# Mutating an antibody Fv against a muconolactone isomerase domain-containing protein

The target is a muconolactone isomerase domain-containing protein from Chryseobacterium.

Target sequence: MIKMKTVIANVINDLAKIPNLDELMPKEMARATELVEQGTLKHLFIKDDHMGAVLVLANVNAEEAKKVMESFPMFPHFQEIIYTETEQSF

Starting Fv, with each chain numbered sequentially: VH: QVQLVQSGAEVKKPGSSVKVSCKASGYTFSESAIHWVRQAPGQGLEWMGIILLQLDMTYYNQRFKGRVTITADESTSTAYMELSSLRSEDTAVYYCARVDTDNPARVYWGQGTLVTVSS VL: DIVMTQTPLSLSVTPGQPASISCRSSQSLLDSDGDTILHWYLQKPGQSPQLLIYKVSDRVSGVPDRFSGSGSGTDFTLKISRVEAEDVGVYYCMQKPQIEKTFGQGTKLEIK

Co-folded model of the target and the binder:
Amino acid sequence: MIKMKTVIANVINDLAKIPNLDELMPKEMARATELVEQGTLKHLFIKDDHMGAVLVLANVNAEEAKKVMESFPMFPHFQEIIYTETEQSF
Amino acid sequence: QVQLVQSGAEVKKPGSSVKVSCKASGYTFSESAIHWVRQAPGQGLEWMGIILLQLDMTYYNQRFKGRVTITADESTSTAYMELSSLRSEDTAVYYCARVDTDNPARVYWGQGTLVTVSS
Amino acid sequence: DIVMTQTPLSLSVTPGQPASISCRSSQSLLDSDGDTILHWYLQKPGQSPQLLIYKVSDRVSGVPDRFSGSGSGTDFTLKISRVEAEDVGVYYCMQKPQIEKTFGQGTKLEIK
């Protein structure tokens, strides 16, 4: 019985368009650190085109994943987030 | 099982630098943050900084005013803390620590590394 | 920057008697999820610190129930209902919701 609900959050974002990035990045890192240490954020992948990231969120359903993503300081500047509900098989 | 094994004790002169290593095993190194904490003899714990390995980003206690650099080498599962411009008051035991991502109530600590700064 | 202030800094207790340690933060310890993130660590002589209590009142597995944490806002307390010889060491409160982690000064517990 080792099934872990996961949600893949595919973020479309352009850091060059975010005002006050120097002010927001430390706050974003602080929130990311909270989520890593809670076991909620398992992986963060930076896209090769540098136009966003893919996050693997563990032990959450779709609604919980949306709340997690909304808690990031940079959330108001994300262009789009595509959520995919998954189950980690191994 | 999770282990954090630190490099051995060092004796340094004022003005020099020290680089302490922390080798991790028993978990996926890139899935967590590594904290550094020091303790001067007879004193309390002082948080020095953190590296968030998923983002390769660092954050430091501002009281060190840029003297601390934390890095990691994923190929060897090793984190490093370098403290520059050493002073006698930097004499301390330096610890690395990791929160267990599967059980956040569990925190793993290295054994500590004594750094002695003497003239 | 959050400052954590512990009282007392030293405590000498007869075995079997209670002990109480206070920790005050300079500002709220709520994280982005609304949890109050105040932890208590014990460092026994010659050992690395170990987590005893997380999120104000939750005991780590294996920690005896004679240890209890309480508090809200900026004022927090660790209580030991009946001190035993194995409880000696230095107790630290620590805040976590800021990226800069801050420990209190520590409270040394001794048996008299």

All structures and effects on binding here come from computational prediction, so treat them as plausible guesses rather than measurements.

## CDR-H3 and the light-chain loops

The first mutant combines H:D102E, H:P104R and L:S32D (H: and L: mark the heavy and light chains, while target residues have no prefix). It is predicted to be very harmful. In the starting Fv, H:D102 in CDR-H3 forms a salt bridge with K42, H:P104 grazes E37 and Q38, and L:S32 in CDR-L1 rests against R31. The mutant cannot be placed reliably on the target, so there are no new contacts to show which change is responsible. The starting Fv remains the working design.

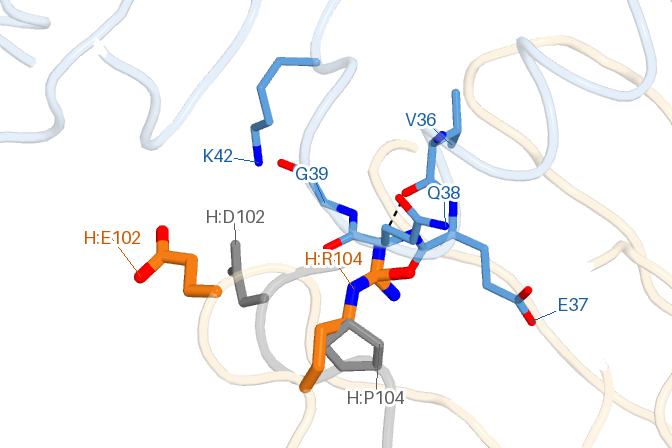
H:P104R and H:D102E near target E37, Q38 and K42, with old side chains in gray, new ones in orange and target residues in blue. The close-ups each come from a single predicted structure, whose polar contacts are dashed; the text follows the consensus of the predictions, so the two can differ.

L:P97L, in CDR-L3, is expected to enhance affinity greatly. The proline only brushes E34, whereas the leucine lies against K27, whose long hydrocarbon stem probably suits a nonpolar partner. The heavy chain adjusts too: H:E31 gains a salt bridge with K42, H:Q54 packs against that lysine, and H:T101 meets Q38, although H:H35 loses its packing on E37. This becomes the working design.

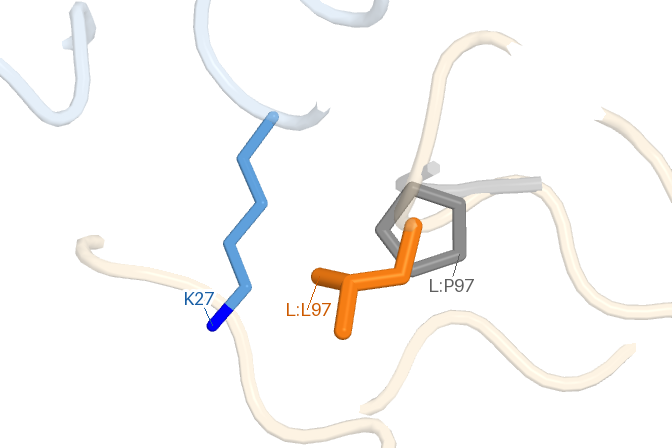
L:P97L beside target K27, with the old binder superimposed on the new pose.

Together, H:T101I, L:D33N and L:I99L are predicted to be harmful. The isoleucine in CDR-H3 keeps Q38 and adds G39, and L:N33 touches S71 as the aspartate does. In CDR-L3, L:L99 retains the backbone hydrogen bond to P26, but packs only against M29, where L:I99 covers P26, M29 and A30. Isoleucine's branch near the backbone may fit this helix better, though that mutation is not tested alone.

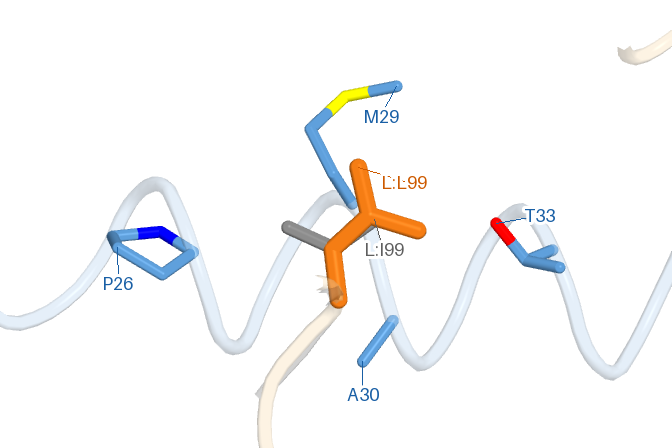
L:I99L with target P26, M29, A30 and T33.

## Heavy-chain loops near V36, and CDR-L1

The next mutant carries H:A33P, H:L52I and L:S32M, and is expected to reduce affinity sharply. There is plenty of packing: H:P33 reaches V36, H:I52 touches V36 as well as T33, and H:L55 picks up A32. However, L:M32 replaces the serine's hydrogen bond to the S71 backbone with simple packing. K42 also loses its salt bridge with H:E31, along with its backbone hydrogen bond and packing with H:Q54. The added nonpolar contact apparently cannot pay for those losses.

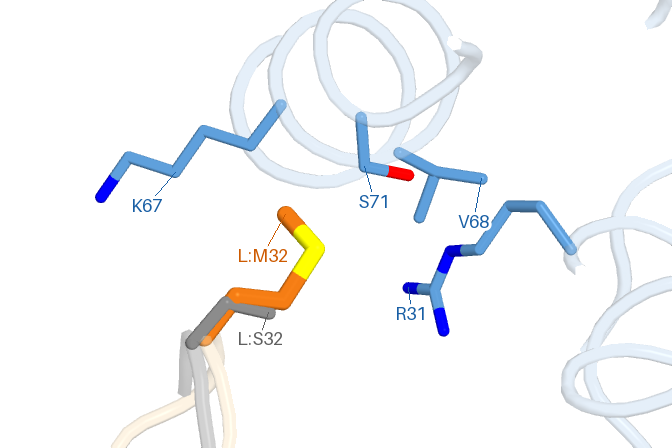
L:S32M near target R31, K67, V68 and S71, with the old binder overlaid on the new pose.

H:Q54F alone, in CDR-H2, is predicted to be harmful. The glutamine packs against K42 and hydrogen-bonds to its backbone, in a target strand. A phenyl ring cannot make that bond, which may be why the Fv adopts a different pose, with H:F54 against M29. The glutamine stays.

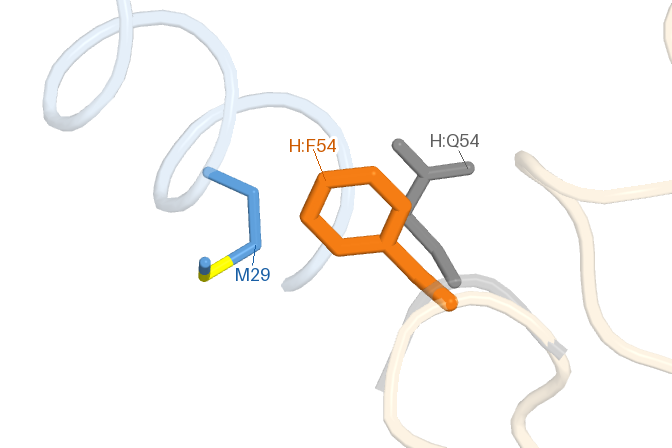
H:Q54F and target M29, with the old binder superimposed on the new pose.

In CDR-L1, L:I37Q is predicted to be helpful. The isoleucine has no consistent target contact, while the glutamine just reaches E34, and an amide is plausibly a better neighbor for that carboxylate. Elsewhere, L:D33 gains packing against R31, H:T101 loses Q38, and L:I99 loses A30. These small shifts only partly explain the result. The working design now includes L:Q37.

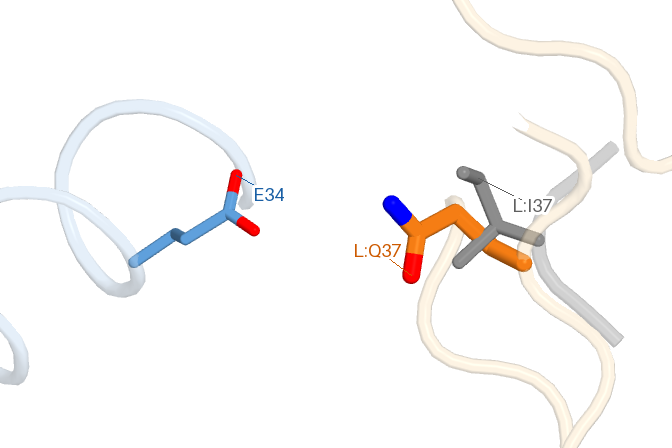
L:I37Q next to target E34.

Adding H:A33G, H:I34L and L:D33A is expected to enhance affinity. In CDR-H1, position 33 skims E37 before and after, and position 34 makes no lasting target contact. L:A33 gives up the aspartate's salt bridge with R31 and most of its contact with R31 and S71, and L:D31 loses its own bridge to R31. In exchange, L:Q37 hydrogen-bonds to E34, H:T101 packs against E37, and H:P104 against Q38. A closer fit along that stretch of helix may be worth more than the charge pairs at R31. All three mutations carry forward.

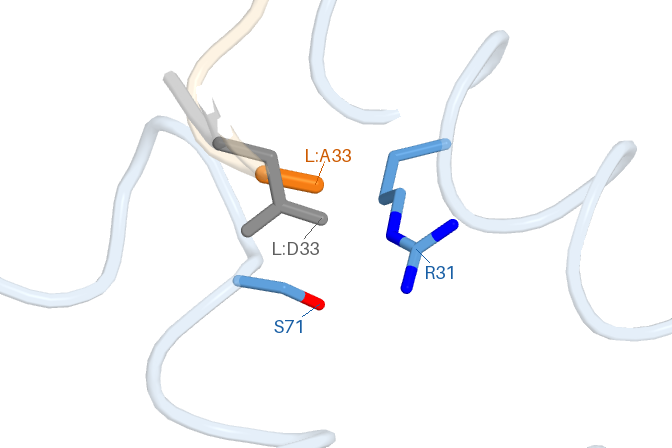
L:D33A with target R31 and S71.

For H:E31A, H:L55V and H:P104A, the prediction is a large reduction in affinity. In the working design, H:L55 nestles among V36, L41, H43 and L44, H:P104 lies against Q38, and H:E31 lightly touches V36. The mutant sits differently, with H:V55 on M25 and I46, H:A31 just reaching P26, and H:A104 just reaching E23. Valine may be too short for the leucine's patch, but the other two mutations could contribute as well.

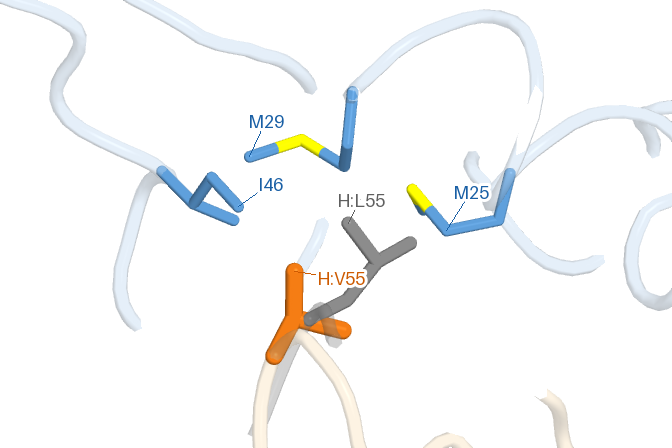
H:L55V near target M25, M29 and I46, with the old binder overlaid on the new pose.

H:Q54F comes up again on the updated working design, where it is predicted to be very harmful. Here the glutamine packs against both V36 and K42, besides bonding to the K42 backbone. The phenylalanine ends up against M25 and M29 in a changed pose. Seeing this in two backgrounds suggests that the site beside K42 suits a flexible polar side chain better than a bulky ring.

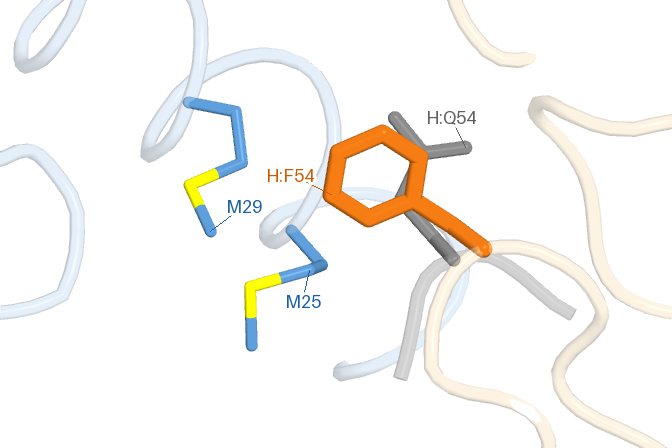
H:Q54F with target M25 and M29, with the old binder superimposed on the new pose.

## Around E34, V36 and E37

The combination of H:G33K, H:T101S and L:L97F is expected to reduce affinity greatly. Beforehand, H:G33 grazes E37, H:T101 packs against it, and L:L97 lies along K27. The mutant gives no dependable pose. A lysine near E37 looks attractive on charge alone, but there may be no room for it, and the separate effects of the three mutations are unknown.

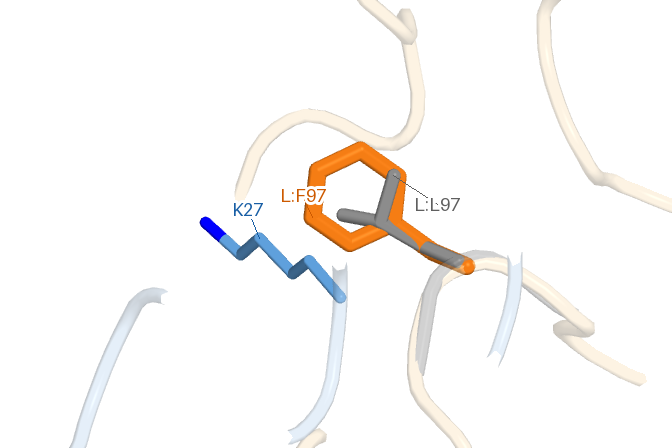
L:L97F near target K27, with the mutant placed on the earlier design's pose.

A mutant with H:D102S, L:D35N and L:Q37L is predicted to be strongly harmful. Neither aspartate holds a stable target contact in the working design, and neither replacement makes one. The visible change is at E34, which loses both its hydrogen bond from L:Q37 and its salt bridge with L:K55 in CDR-L2. Leaving a carboxylate without these partners is a likely cause, although L:D35N could also act indirectly on the loop.

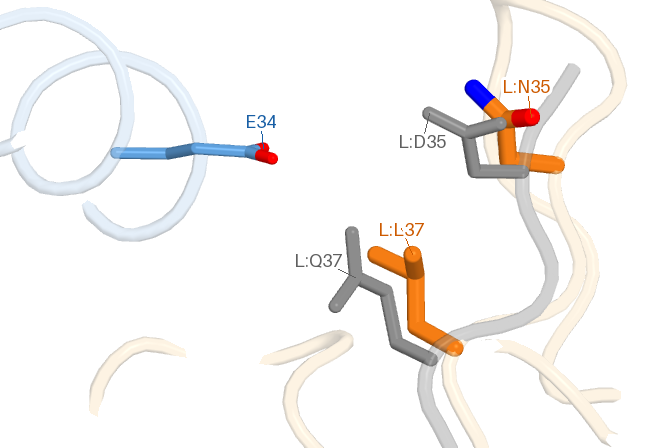
L:Q37L and L:D35N beside target E34.

With H:H35K, L:A33S and H:L55I, expected affinity falls steeply. The pose changes, so H:K35 forms a salt bridge with D22 in place of the histidine's hydrogen bond to E37. H:I55 leaves the V36, L41, H43 and L44 patch for M25 and I46, and L:S33 meets P76, where the alanine skims R31 and S71. Altering two anchoring heavy-chain residues at once probably unseats the Fv, and the new salt bridge does not appear to compensate.

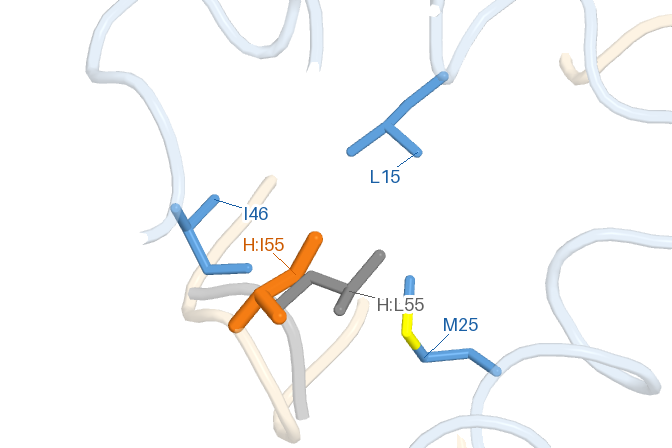
H:L55I near target L15, M25 and I46, with the old binder overlaid on the new pose.

On its own, H:L52H in CDR-H2 is expected to reduce affinity. The leucine packs against T33 and V36, while the histidine makes only glancing contact with V36 and E37 in a different pose. The methyl groups of threonine and valine presumably favor an aliphatic partner over a flat, polar ring.

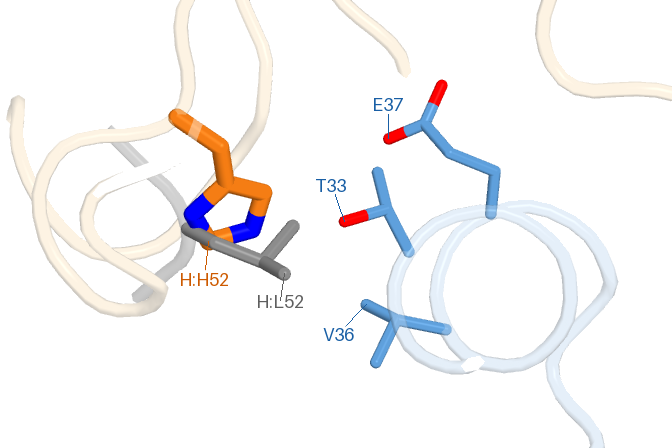
H:L52H with target T33, V36 and E37.

## CDR-L3 and the neighboring heavy-chain loops

Introducing H:M57S, L:L97Q and L:I99F is predicted to be very harmful. All three original residues lie against one end of a target helix: H:M57 on M29, L:L97 on K27, and L:I99 on P26, M29 and A30, with a backbone hydrogen bond to P26. No trustworthy pose emerges for the mutant. Making two of these side chains polar while enlarging the third plausibly spoils their shared nonpolar surface.

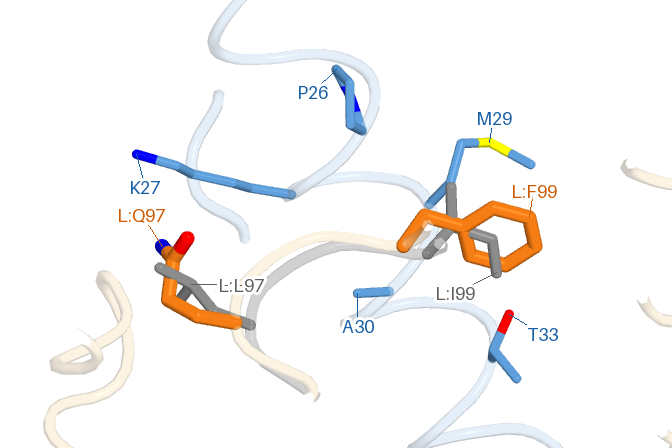
L:I99F and L:L97Q near target P26, K27, M29 and A30, with the mutant placed on the earlier design's pose.

H:G33A restores the starting alanine and is predicted to be harmless, with no clear benefit either. Both residues make only marginal contact with E37. This suggests that glycine is not the main reason for the earlier gain from H:A33G, H:I34L and L:D33A. The working design keeps H:G33.

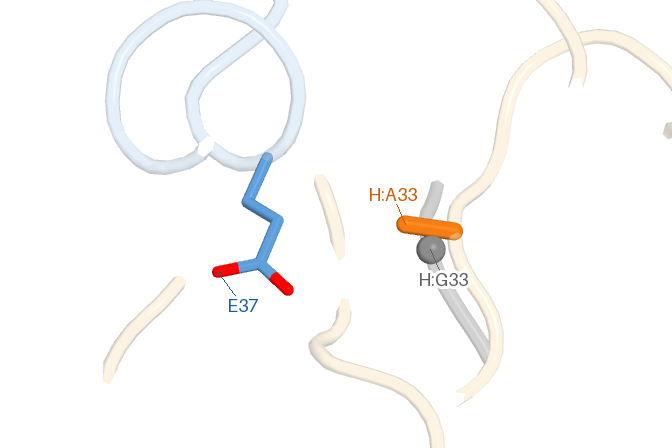
H:G33A beside target E37.

Next come H:L34I, L:E100P and L:K101D, which together are predicted to be helpful. None of the new residues contacts the target consistently, and of the old ones only L:K101 brushes A30. The change appears next door in CDR-L3, where L:Q98 gains packing and a hydrogen bond with K27, while L:I99 loses its packing against P26. Proline may restrict the loop to a useful shape, though this mutant cannot separate its role from those of the other mutations. All three enter the working design.

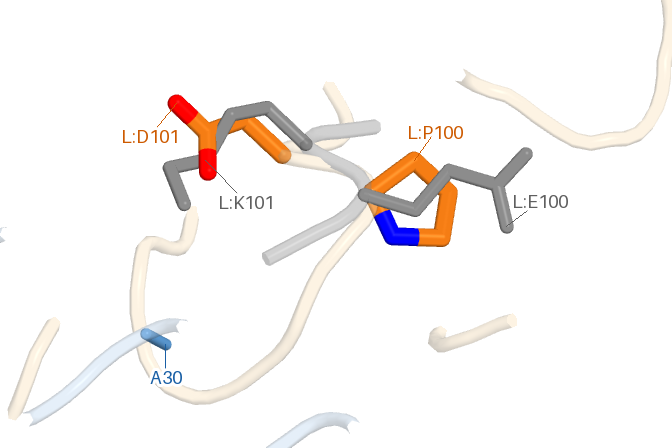
L:K101D and L:E100P with target A30.

H:Q54W, H:Y59E and L:L97T are expected to reduce affinity by a wide margin. The working design has H:Q54 on V36 and K42, H:Y59 on M29, and L:L97 on K27. In the mutant's altered pose, H:W54 lies on P26 and M29, H:E59 packs against L15 and hydrogen-bonds to target H50, and L:T97 skims K17, I18 and P19. The tryptophan echoes the phenylalanine results, but losing the tyrosine and leucine packing could matter just as much.

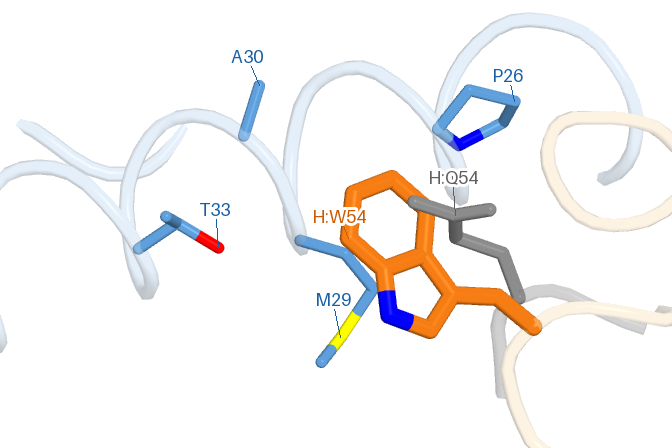
H:Q54W near target P26, M29, A30 and T33, with the old binder superimposed on the new pose.

## The interface as a whole

The best design overall carries H:A33G, L:D33A, L:I37Q, L:P97L, L:E100P and L:K101D, and its predicted binding is far better than that of the starting Fv.

Its sequence: VH: QVQLVQSGAEVKKPGSSVKVSCKASGYTFSESGIHWVRQAPGQGLEWMGIILLQLDMTYYNQRFKGRVTITADESTSTAYMELSSLRSEDTAVYYCARVDTDNPARVYWGQGTLVTVSS VL: DIVMTQTPLSLSVTPGQPASISCRSSQSLLDSAGDTQLHWYLQKPGQSPQLLIYKVSDRVSGVPDRFSGSGSGTDFTLKISRVEAEDVGVYYCMQKLQIPDTFGQGTKLEIK

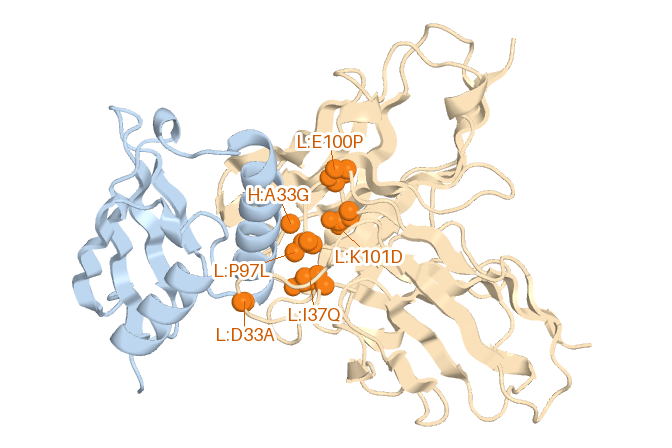
The whole final complex, with the target in pale blue, the binder in pale orange and side chains that differ from the start as orange spheres.

The predictions favor a binder that follows the target helix from P26 to Q38 and reaches the strand at K42 to L44. At the P26 end, they favor mostly nonpolar packing: L:L97 on K27, L:I99 on M29 and A30, and H:Y59 on M29. Of these, the leucine has the clearest support from a single mutation. Hydrogen bonds from L:Q27 and L:Q98 to K27, and from the L:I99 backbone to P26, complete this patch.

The two glutamates farther along appear to need polar or positive partners. E34 pairs with L:Q37 and L:K55, despite the like charges of L:D31 and L:D35 nearby. E37 pairs with H:H35 and L:K96 and is flanked by H:V99 and H:T101, while H:P104 covers Q38. Glycine and alanine do about equally well at heavy-chain position 33, and the salt bridges to R31 seem dispensable.

Toward the strand, the predictions favor H:L52 on T33 and V36, the slender, polar H:Q54 beside K42, and H:L55 among V36, L41, H43 and L44. They argue most directly against histidine at heavy-chain position 52 and an aromatic ring at 54. With less certainty, since the mutations come in groups, they also argue against reshaping H:L55 or L:I99 and against taking the polar partners away from E34 or E37.